# Designing a nanobody against a Bradyrhizobium DUF6894 protein

The site on this DUF6894 domain-containing protein from Bradyrhizobium posed a mixed chemical problem. Hydrophobic side chains from a helix and nearby strands lay among acidic residues and a polar loop. A binder had to cover the greasy surface without stranding polar groups away from water.

Target sequence: MKRYYFDIRDGSHFIRDNEGAELSNIESAREEATTALSEMAREWVRGRPQHRMAVEVRDDHGPILEASFSFVIKACAT

Starting nanobody: EVQLVESGGGLVQAGGSLRLSCVASGITKGSLFMAWYRQPPGNERDWVATIFHTFKSRADSVKGRFTVSRDNAKNTLYLQMNSLEPEDTATYYCWDYFSDIWGQGTLVTVSS

The predicted pose of the binder on its target:
Amino acid sequence: MKRYYFDIRDGSHFIRDNEGAELSNIESAREEATTALSEMAREWVRGRPQHRMAVEVRDDHGPILEASFSFVIKACAT
Amino acid sequence: EVQLVESGGGLVQAGGSLRLSCVASGITKGSLFMAWYRQPPGNERDWVATIFHTFKSRADSVKGRFTVSRDNAKNTLYLQMNSLEPEDTATYYCWDYFSDIWGQGTLVTVSS
């Protein structure tokens, strides 16, 4: 078990995880990050035409991975 | 549309406990990203605790004393406050990140 931290970047907003969660390995941390990201994306898409957001994973030694999602809606020329 | 209503505030002696509730209405499912803030008399709002998906965080000043939780079936955010001190006296607000909606607040007064 190791402690991983899940910071959230939402455009210019940064929300630091100062408590973290104990997970068995880095693959478990990746799975939590992607799950959290997909659930947040559902809320974002309903309220916004475009955006980029990320879940940045750290351990006690620093950043180790980032999961990100971006979308854009472009009007088509007629 | 989201509406937030806090409750559970009141007068309590130092060392006591309170549990605040924030009921969200106008949505069919719980919000994934909510927080508690507090505003001491004559001061700015200060961040207290956040719940995001399954992750939780708290301000250093309340770590070990306050616990944030959520009951998705009831669309309710909770703040369990233990070992209260007079410095915790404030109006406590819940906030929904995605809608940027605040509740009206619930007053907590901690006497020595």
């Amino acid at each position: 078990m190791k402690r991983y931290y899940f910071d959230i970047r939402d455009g210019s907003h940064f929300i630091r995880d100062n408590e973290g969660a104990e997970l068995s390995n880095i693959e478990s941390a990746r799975e939590e990050a992607t799950t959290a990201l997909s659930e947040m994306a559902r809320e974002w898409v309903r309220g916004r035409p475009q955006h980029r957001m990320a879940v940045e994973v750290r351990d006690d030694h620093g950043p180790i991975l980032e999961a990100s999602f971006s979308f854009v809606i472009k009007a088509c020329a007629t | 549309e989201v509406q937030l209503v806090e409750s559970g505030g009141g007068l309590v002696q130092a060392g006591g406990s309170l549990r605040l509730s924030c009921v969200a209405s106008g949505i069919t499912k719980g919000s994934l990203f909510m927080a508690w803030y507090r505003q001491p008399p004559g001061n700015e709002r200060d961040w207290v605790a956040t719940i995001f998906h399954t992750f939780k965080s708290r301000a250093d000043s309340v770590k070990g004393r306050f616990t944030v939780s959520r009951d998705n079936a009831k669309n309710t955010l909770y703040l369990q406050m233990n070992s209260l001190e007079p410095e915790d006296t404030a109006t406590y607000y819940c906030w929904d990140y995605f809608s940027d909606i605040w509740g009206q607040g619930t007053l907590v007064t901690v006497s020595s």

Numbering runs sequentially along each chain, not by an antibody scheme. All structures, and all gains and losses described here, were computed estimates rather than measurements.

Initially, the nanobody's CDR2 lay against the target's helix and strands through F52, H53 and F55, while its R58 reached the loop. CDR1 and CDR3 added contacts of their own. Each variant was compared with the parent sequence, meaning the best design up to that point. All mutations were in the nanobody.

## G30->L and F52->Y

Combining G30->L in CDR1 with F52->Y in CDR2 gave a much better predicted binder. F52 had rested against target I8, A36 and M40. Tyrosine kept I8 and hydrogen-bonded to the backbone of target F6, while nanobody S57 gained a hydrogen bond to target N18. Position 30 made no lasting contact with either residue. Tyrosine's hydroxyl plausibly anchored the ring to the strand, although its effect was not isolated. Both mutations entered the parent sequence.

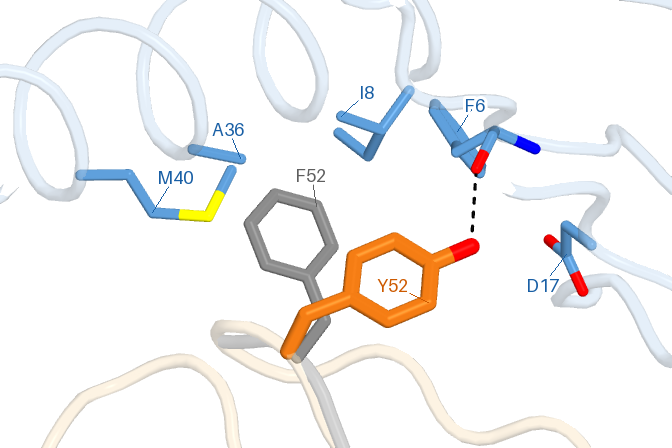
F52->Y near target F6, I8, A36 and M40, with the old side chain gray, the new one orange and target residues blue. The close-ups each come from a single predicted structure, whose polar contacts are dashed; only those that persist from model to model count as bonds in the text.

## F55->M and K56->R

The CDR2 pair F55->M and K56->R made a much poorer predicted binder, with no reliable placement on the target. F55 had covered target F6, E32 and A36, whereas K56 only grazed D17 and E19. Flexible methionine may have been a poor substitute for a flat, rigid ring.

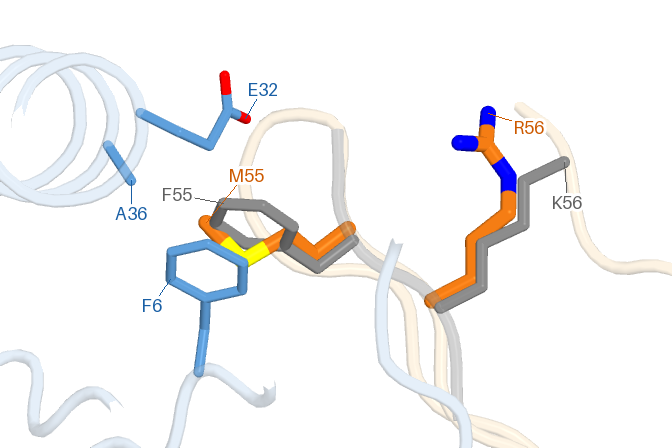
F55->M and K56->R with target F6, E32 and A36.

## F55->M and R58->Y

With F55->M and R58->Y, the nanobody was a far poorer predicted binder, and its orientation was uncertain. Besides removing the F55 ring, this variant gave up the charge behind R58's salt bridge to target E19. The two effects could not be separated.

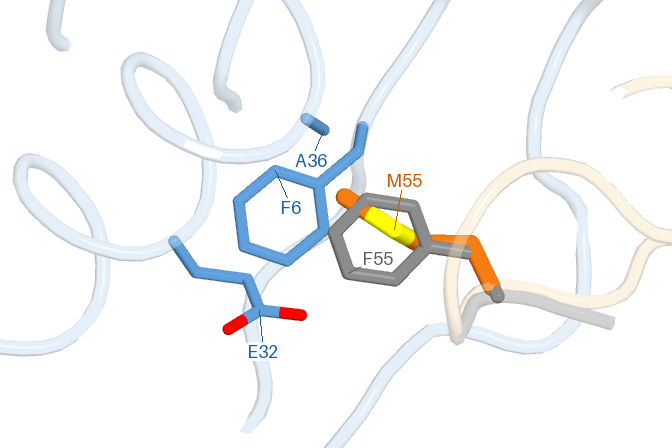
F55->M beside target F6, E32 and A36.

## S31->T and T54->V

S31->T in CDR1 and T54->V in CDR2 produced a poorer predicted binder. Before and after, these positions only brushed target E43 and E32, respectively. Nanobody H53 gained contact with target T35, and nanobody F98 with target M53, so the contacts did not explain the decline.

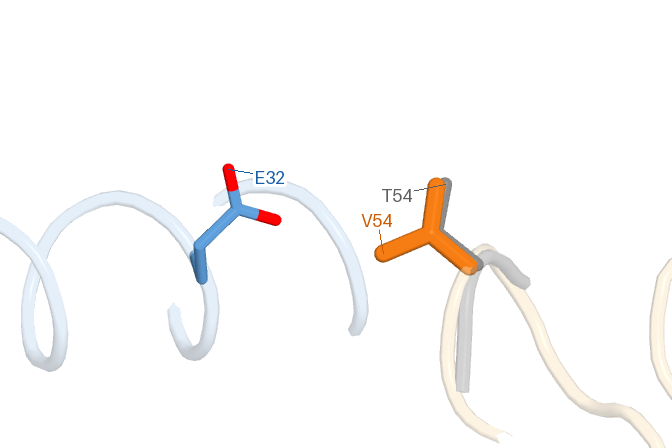
T54->V next to target E32.

## S31->T and F55->M

A much poorer predicted binder resulted from S31->T with F55->M. No dependable binding mode emerged. Because the preceding variant had stayed in place with T31, the likelier cause was the loss of F55's ring over target F6 and A36.

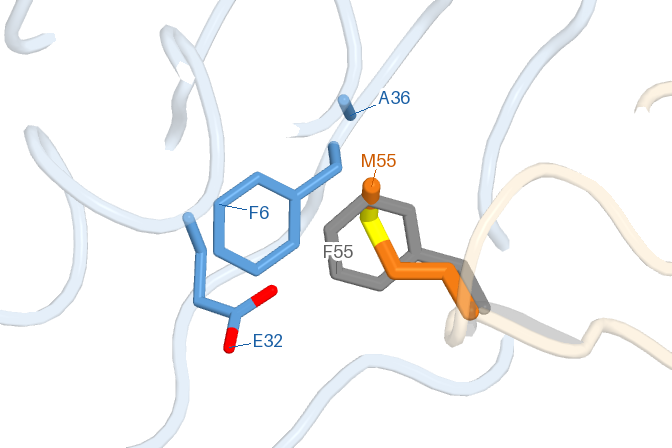
F55->M among target F6, E32 and A36.

## F33->L and F98->I

The variant carrying F33->L in CDR1 and F98->I in CDR3 was a poorer predicted binder. L33 kept target I15 but lost I8, and I98 kept target W44 but lost M40 and E43. The smaller side chains remained hydrophobic but apparently lacked the rings' reach.

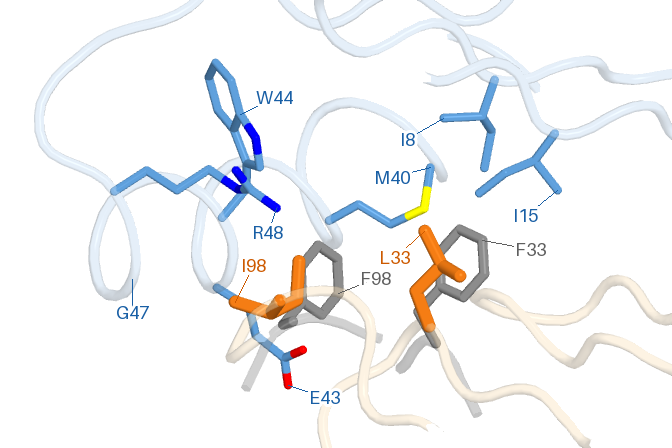
F33->L and F98->I with target I8, I15, M40, E43 and W44.

## Y52->N and F98->W

Y52->N together with F98->W yielded a far poorer predicted binder that could not be placed with confidence. Asparagine was probably too short to replace Y52's bond to the target F6 backbone and its packing on I8. Tryptophan may also have crowded the space beside target M40, E43 and W44.

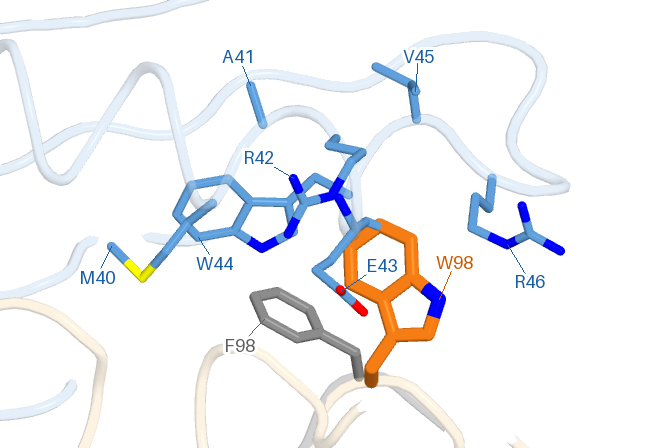
F98->W near target M40, E43 and W44, with the variant overlaid on the parent's pose.

## T54->L and S57->Y

Introducing T54->L and S57->Y into CDR2 left a much poorer predicted binder, without a clear docking position. T54 had scarcely met target E32, but S57 had hydrogen-bonded to target N18. Tyrosine may have been too large to sit where serine approached the loop.

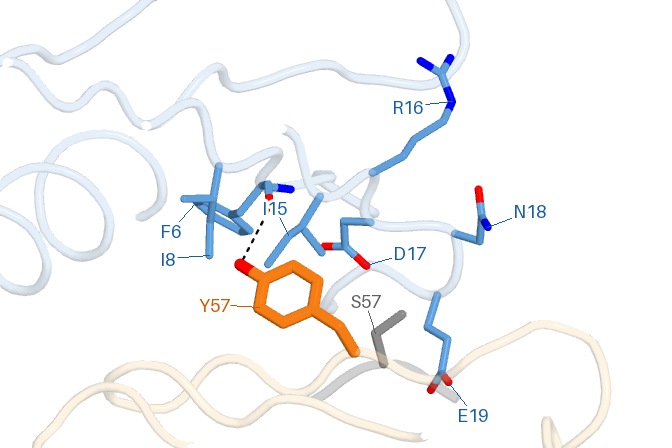
S57->Y near target I15, R16, D17 and N18.

## F55->M and S57->N

The F55->M and S57->N variant was a far poorer predicted binder, and the model of its complex was unreliable. Asparagine could still form hydrogen bonds, though perhaps not at serine's distance from target N18. The missing F55 ring offered an equally plausible explanation.

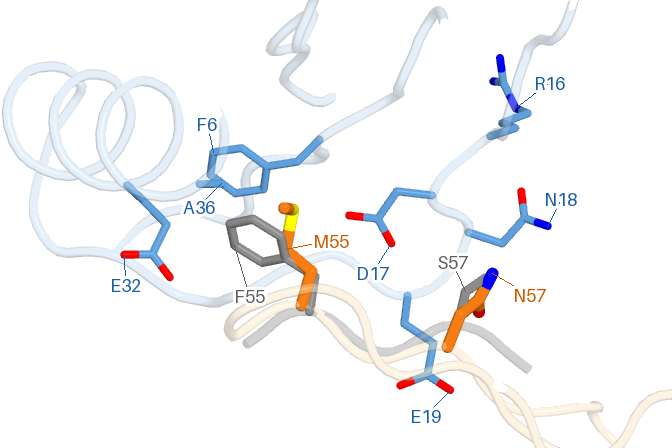
F55->M and S57->N with target F6, N18, E32 and A36.

## Y52->H and S57->T

Pairing Y52->H with S57->T gave a much poorer predicted binder with no settled orientation. Histidine kept a ring but not tyrosine's reach toward the target F6 backbone. Threonine kept a hydroxyl but added a methyl group near target N18. Either change might have disturbed closely fitted hydrogen bonding.

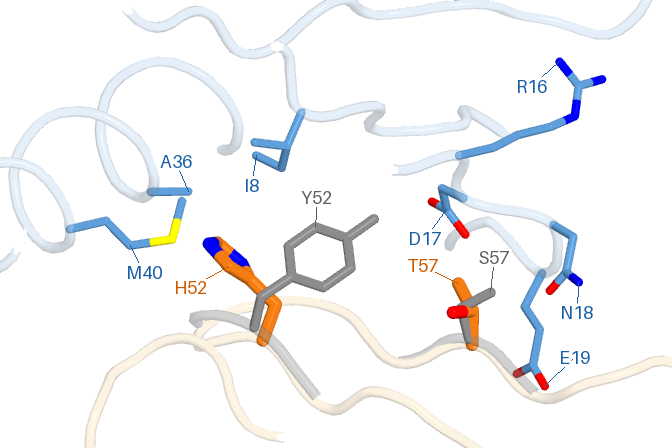
Y52->H and S57->T near target I8, D17 and N18, superimposed on the parent's pose.

## F55->L and Y97->H

F55->L in CDR2 plus Y97->H in CDR3 made a far poorer predicted binder, for which no trustworthy complex was found. Leucine offered no flat face to target F6 and A36. Histidine shortened a side chain that had both leaned on target D10 and hydrogen-bonded to it.

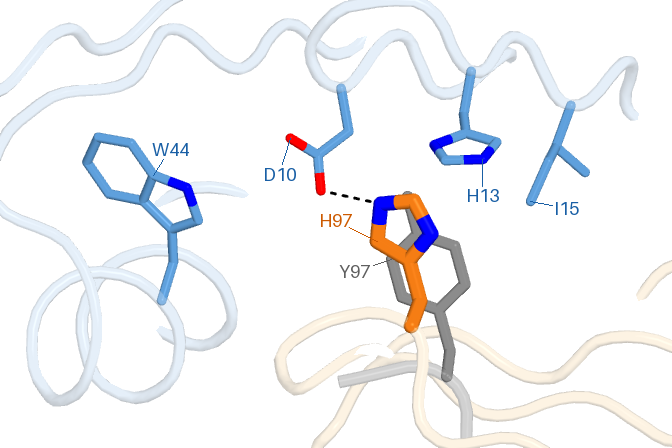
Y97->H near target D10, H13 and I15.

## R58->Y and S99->K

R58->Y in CDR2 and S99->K in CDR3 produced a better predicted binder. Y58 lost the salt bridge to target E19 but kept the backbone hydrogen bond to N18, which needed no particular side chain. Neither S99 nor K99 contacted the target consistently. Packing appeared between nanobody T50 and target I15, framework K63 and target N18, and nanobody Y97 and target H13.

This broader contact may have helped, as may extra positive charge near an acidic target, although replacing arginine offset that charge overall. The result also suggested that F55->M had driven the earlier decline with Y58. Both mutations joined the parent sequence.

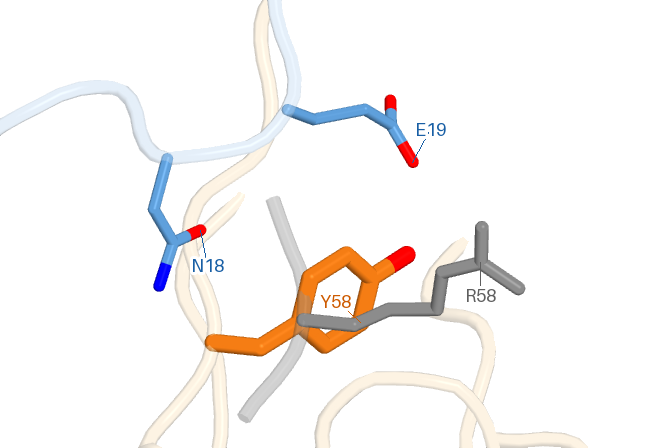
R58->Y beside target N18 and E19.

## L32->T and F33->M

The CDR1 mutations L32->T and F33->M gave a poorer predicted binder. L32 had lain against target E39, M40 and E43. Threonine added a hydrogen bond to E43 but packed only on M40, while M33 still reached target I8 and I15. Nanobody H53 shifted from target M40 toward E32 and T35, and F55 lost target E32. New polar contacts apparently did not repay the lost helix coverage.

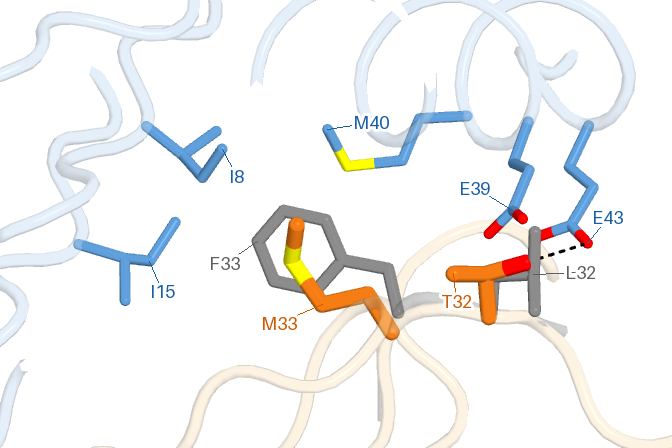
L32->T and F33->M with target I8, I15, E39, M40 and E43.

## L32->N and T54->R

With L32->N and T54->R, the variant was a much poorer predicted binder. N32 added a hydrogen bond to target E43, and R54 formed a salt bridge with target E32. However, leucine's packing vanished, nanobody H53 no longer packed on target E39 or M40, and F55 left target A36. Again, hydrophobic contact seemed worth more than added polar pairs.

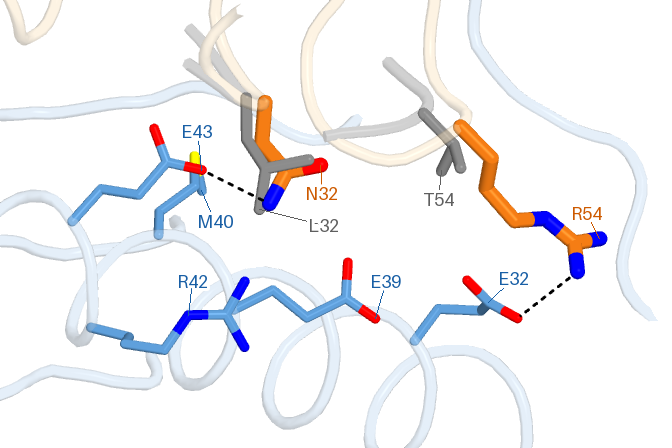
L32->N and T54->R with target E32, E39, M40 and E43.

## F33->Y and S57->E

A far poorer predicted binder came from F33->Y with S57->E, and its position remained unresolved. Tyrosine added a hydroxyl to the ring facing hydrophobic target I8 and I15. Glutamate replaced a serine that now bonded to the target R16 backbone, putting bulk and negative charge near target D17. Either could have been costly.

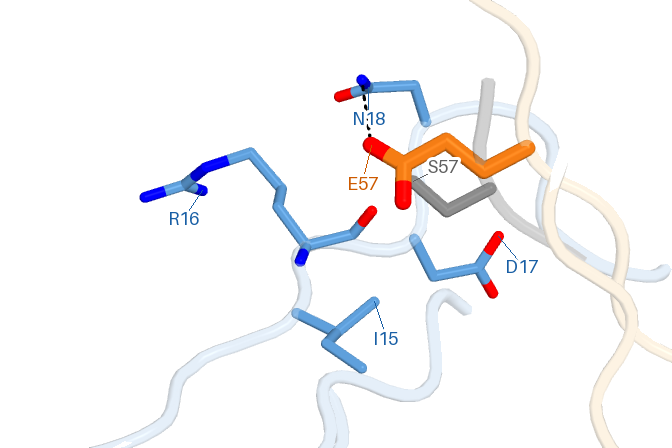
S57->E near target I15, R16, D17 and N18.

## L32->Y and Y97->D

L32->Y combined with Y97->D was a much poorer predicted binder. Y32 preserved leucine's helix contacts, but D97 lost the hydrogen bond and packing with target D10 and only skimmed H13 and I15. Nanobody F33 took up contact with target M40 and M53 as F98 lost it. Replacing a ring with an acid near another acid was the likelier liability.

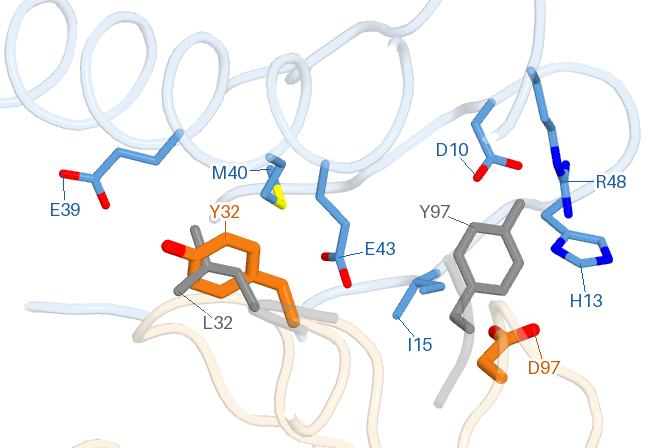
L32->Y and Y97->D with target D10, H13, E39, M40 and E43.

## Y52->K and H53->I

Mutating CDR2 with Y52->K and H53->I gave a far poorer predicted binder with no convincing fit. Lysine put a charge where tyrosine had covered target I8 and I15. Isoleucine could not reproduce the hydrogen bond to target E39 made by H53, which had also packed along A36, E39 and M40.

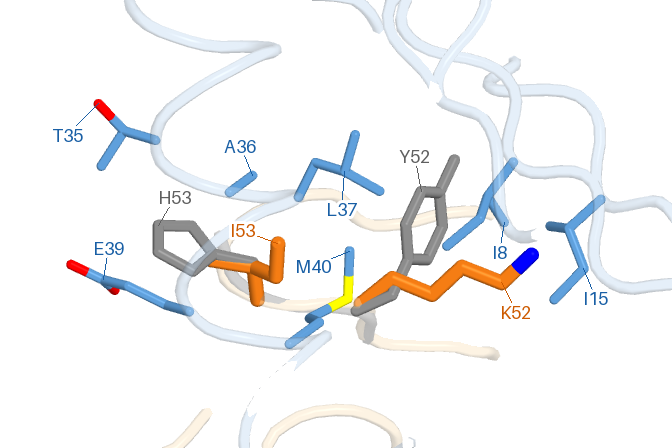
Y52->K and H53->I near target I8, I15, A36, E39 and M40, laid over the parent's pose.

## T50->S and Y97->L

The nanobody bearing T50->S and Y97->L was a much poorer predicted binder, and its docking was uncertain. Serine lacked the methyl group of T50, which had touched target I15. Leucine lacked both the ring that had lain against target H13 and the hydroxyl suited to D10.

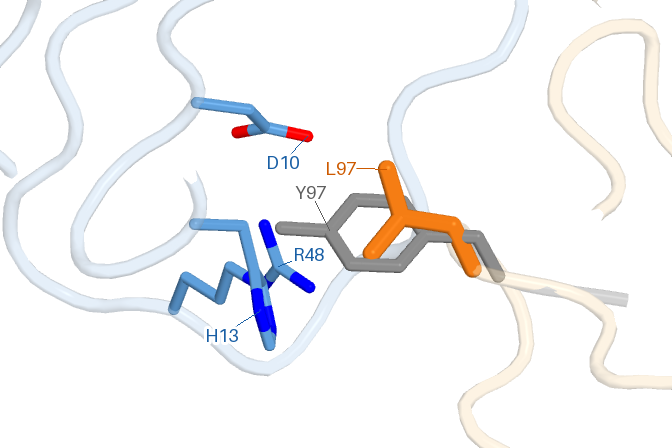
Y97->L near target D10, H13 and R48.

## F55->M and Y58->N

F55->M with Y58->N resulted in a far poorer predicted binder that had no well-defined pose. Asparagine could in principle have kept the backbone bond to target N18. Suspicion therefore fell mainly on F55->M, which accompanied a large decline with every partner but was never tested alone.

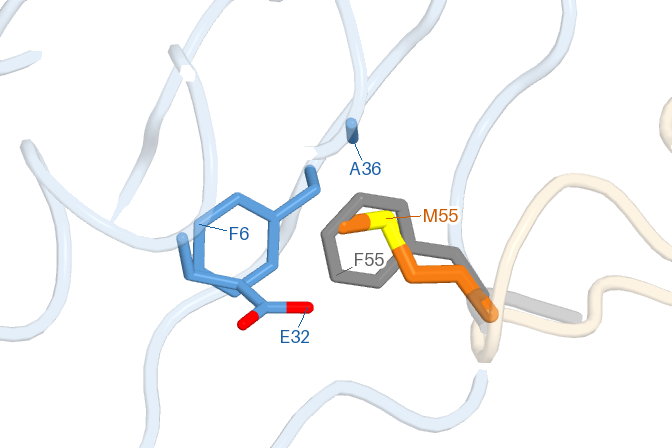
F55->M against target F6, E32 and A36.

## What the target wants from a binder

The best design carried G30->L, F52->Y, R58->Y and S99->K. It was a much better predicted binder than the starting nanobody, with moderate confidence in its modelled interface.

Final sequence: EVQLVESGGGLVQAGGSLRLSCVASGITKLSLFMAWYRQPPGNERDWVATIYHTFKSYADSVKGRFTVSRDNAKNTLYLQMNSLEPEDTATYYCWDYFKDIWGQGTLVTVSS

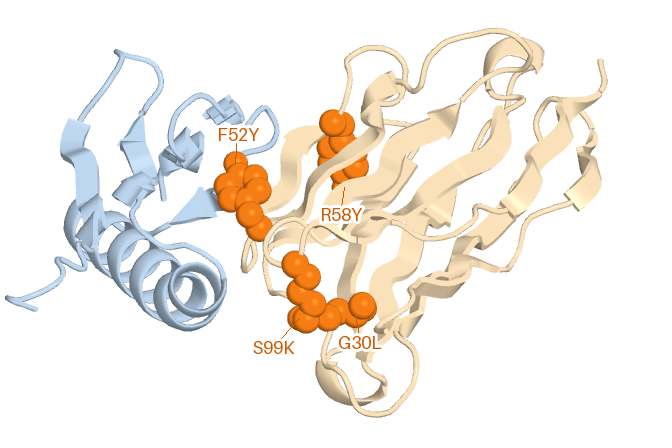
The final complex, with the target pale blue, the nanobody pale orange and side chains differing from the start shown as orange spheres.

Because mutations came in pairs, preferences at single positions remained inferences. The predictions favored a CDR2 core with tyrosine at 52, covering target I8 and I15 and bonding to the F6 backbone, and phenylalanine at 55 over target F6, E32 and A36. Between them, H53 supplied both helix packing and a hydrogen bond to target E39. Beside the target loop, a small serine was preferred at 57, while position 58 did not need its salt bridge.

Around that core, the predictions favored hydrophobic L32 on the helix, F33 and T50 against the strands, F98 across target M40, E43 and W44, and Y97 offering a ring and hydroxyl to target H13 and D10. They argued against replacing these rings with smaller or more flexible side chains, enlarging position 57, placing acids near target D10 or D17, and trading hydrophobic coverage for extra hydrogen bonds or salt bridges.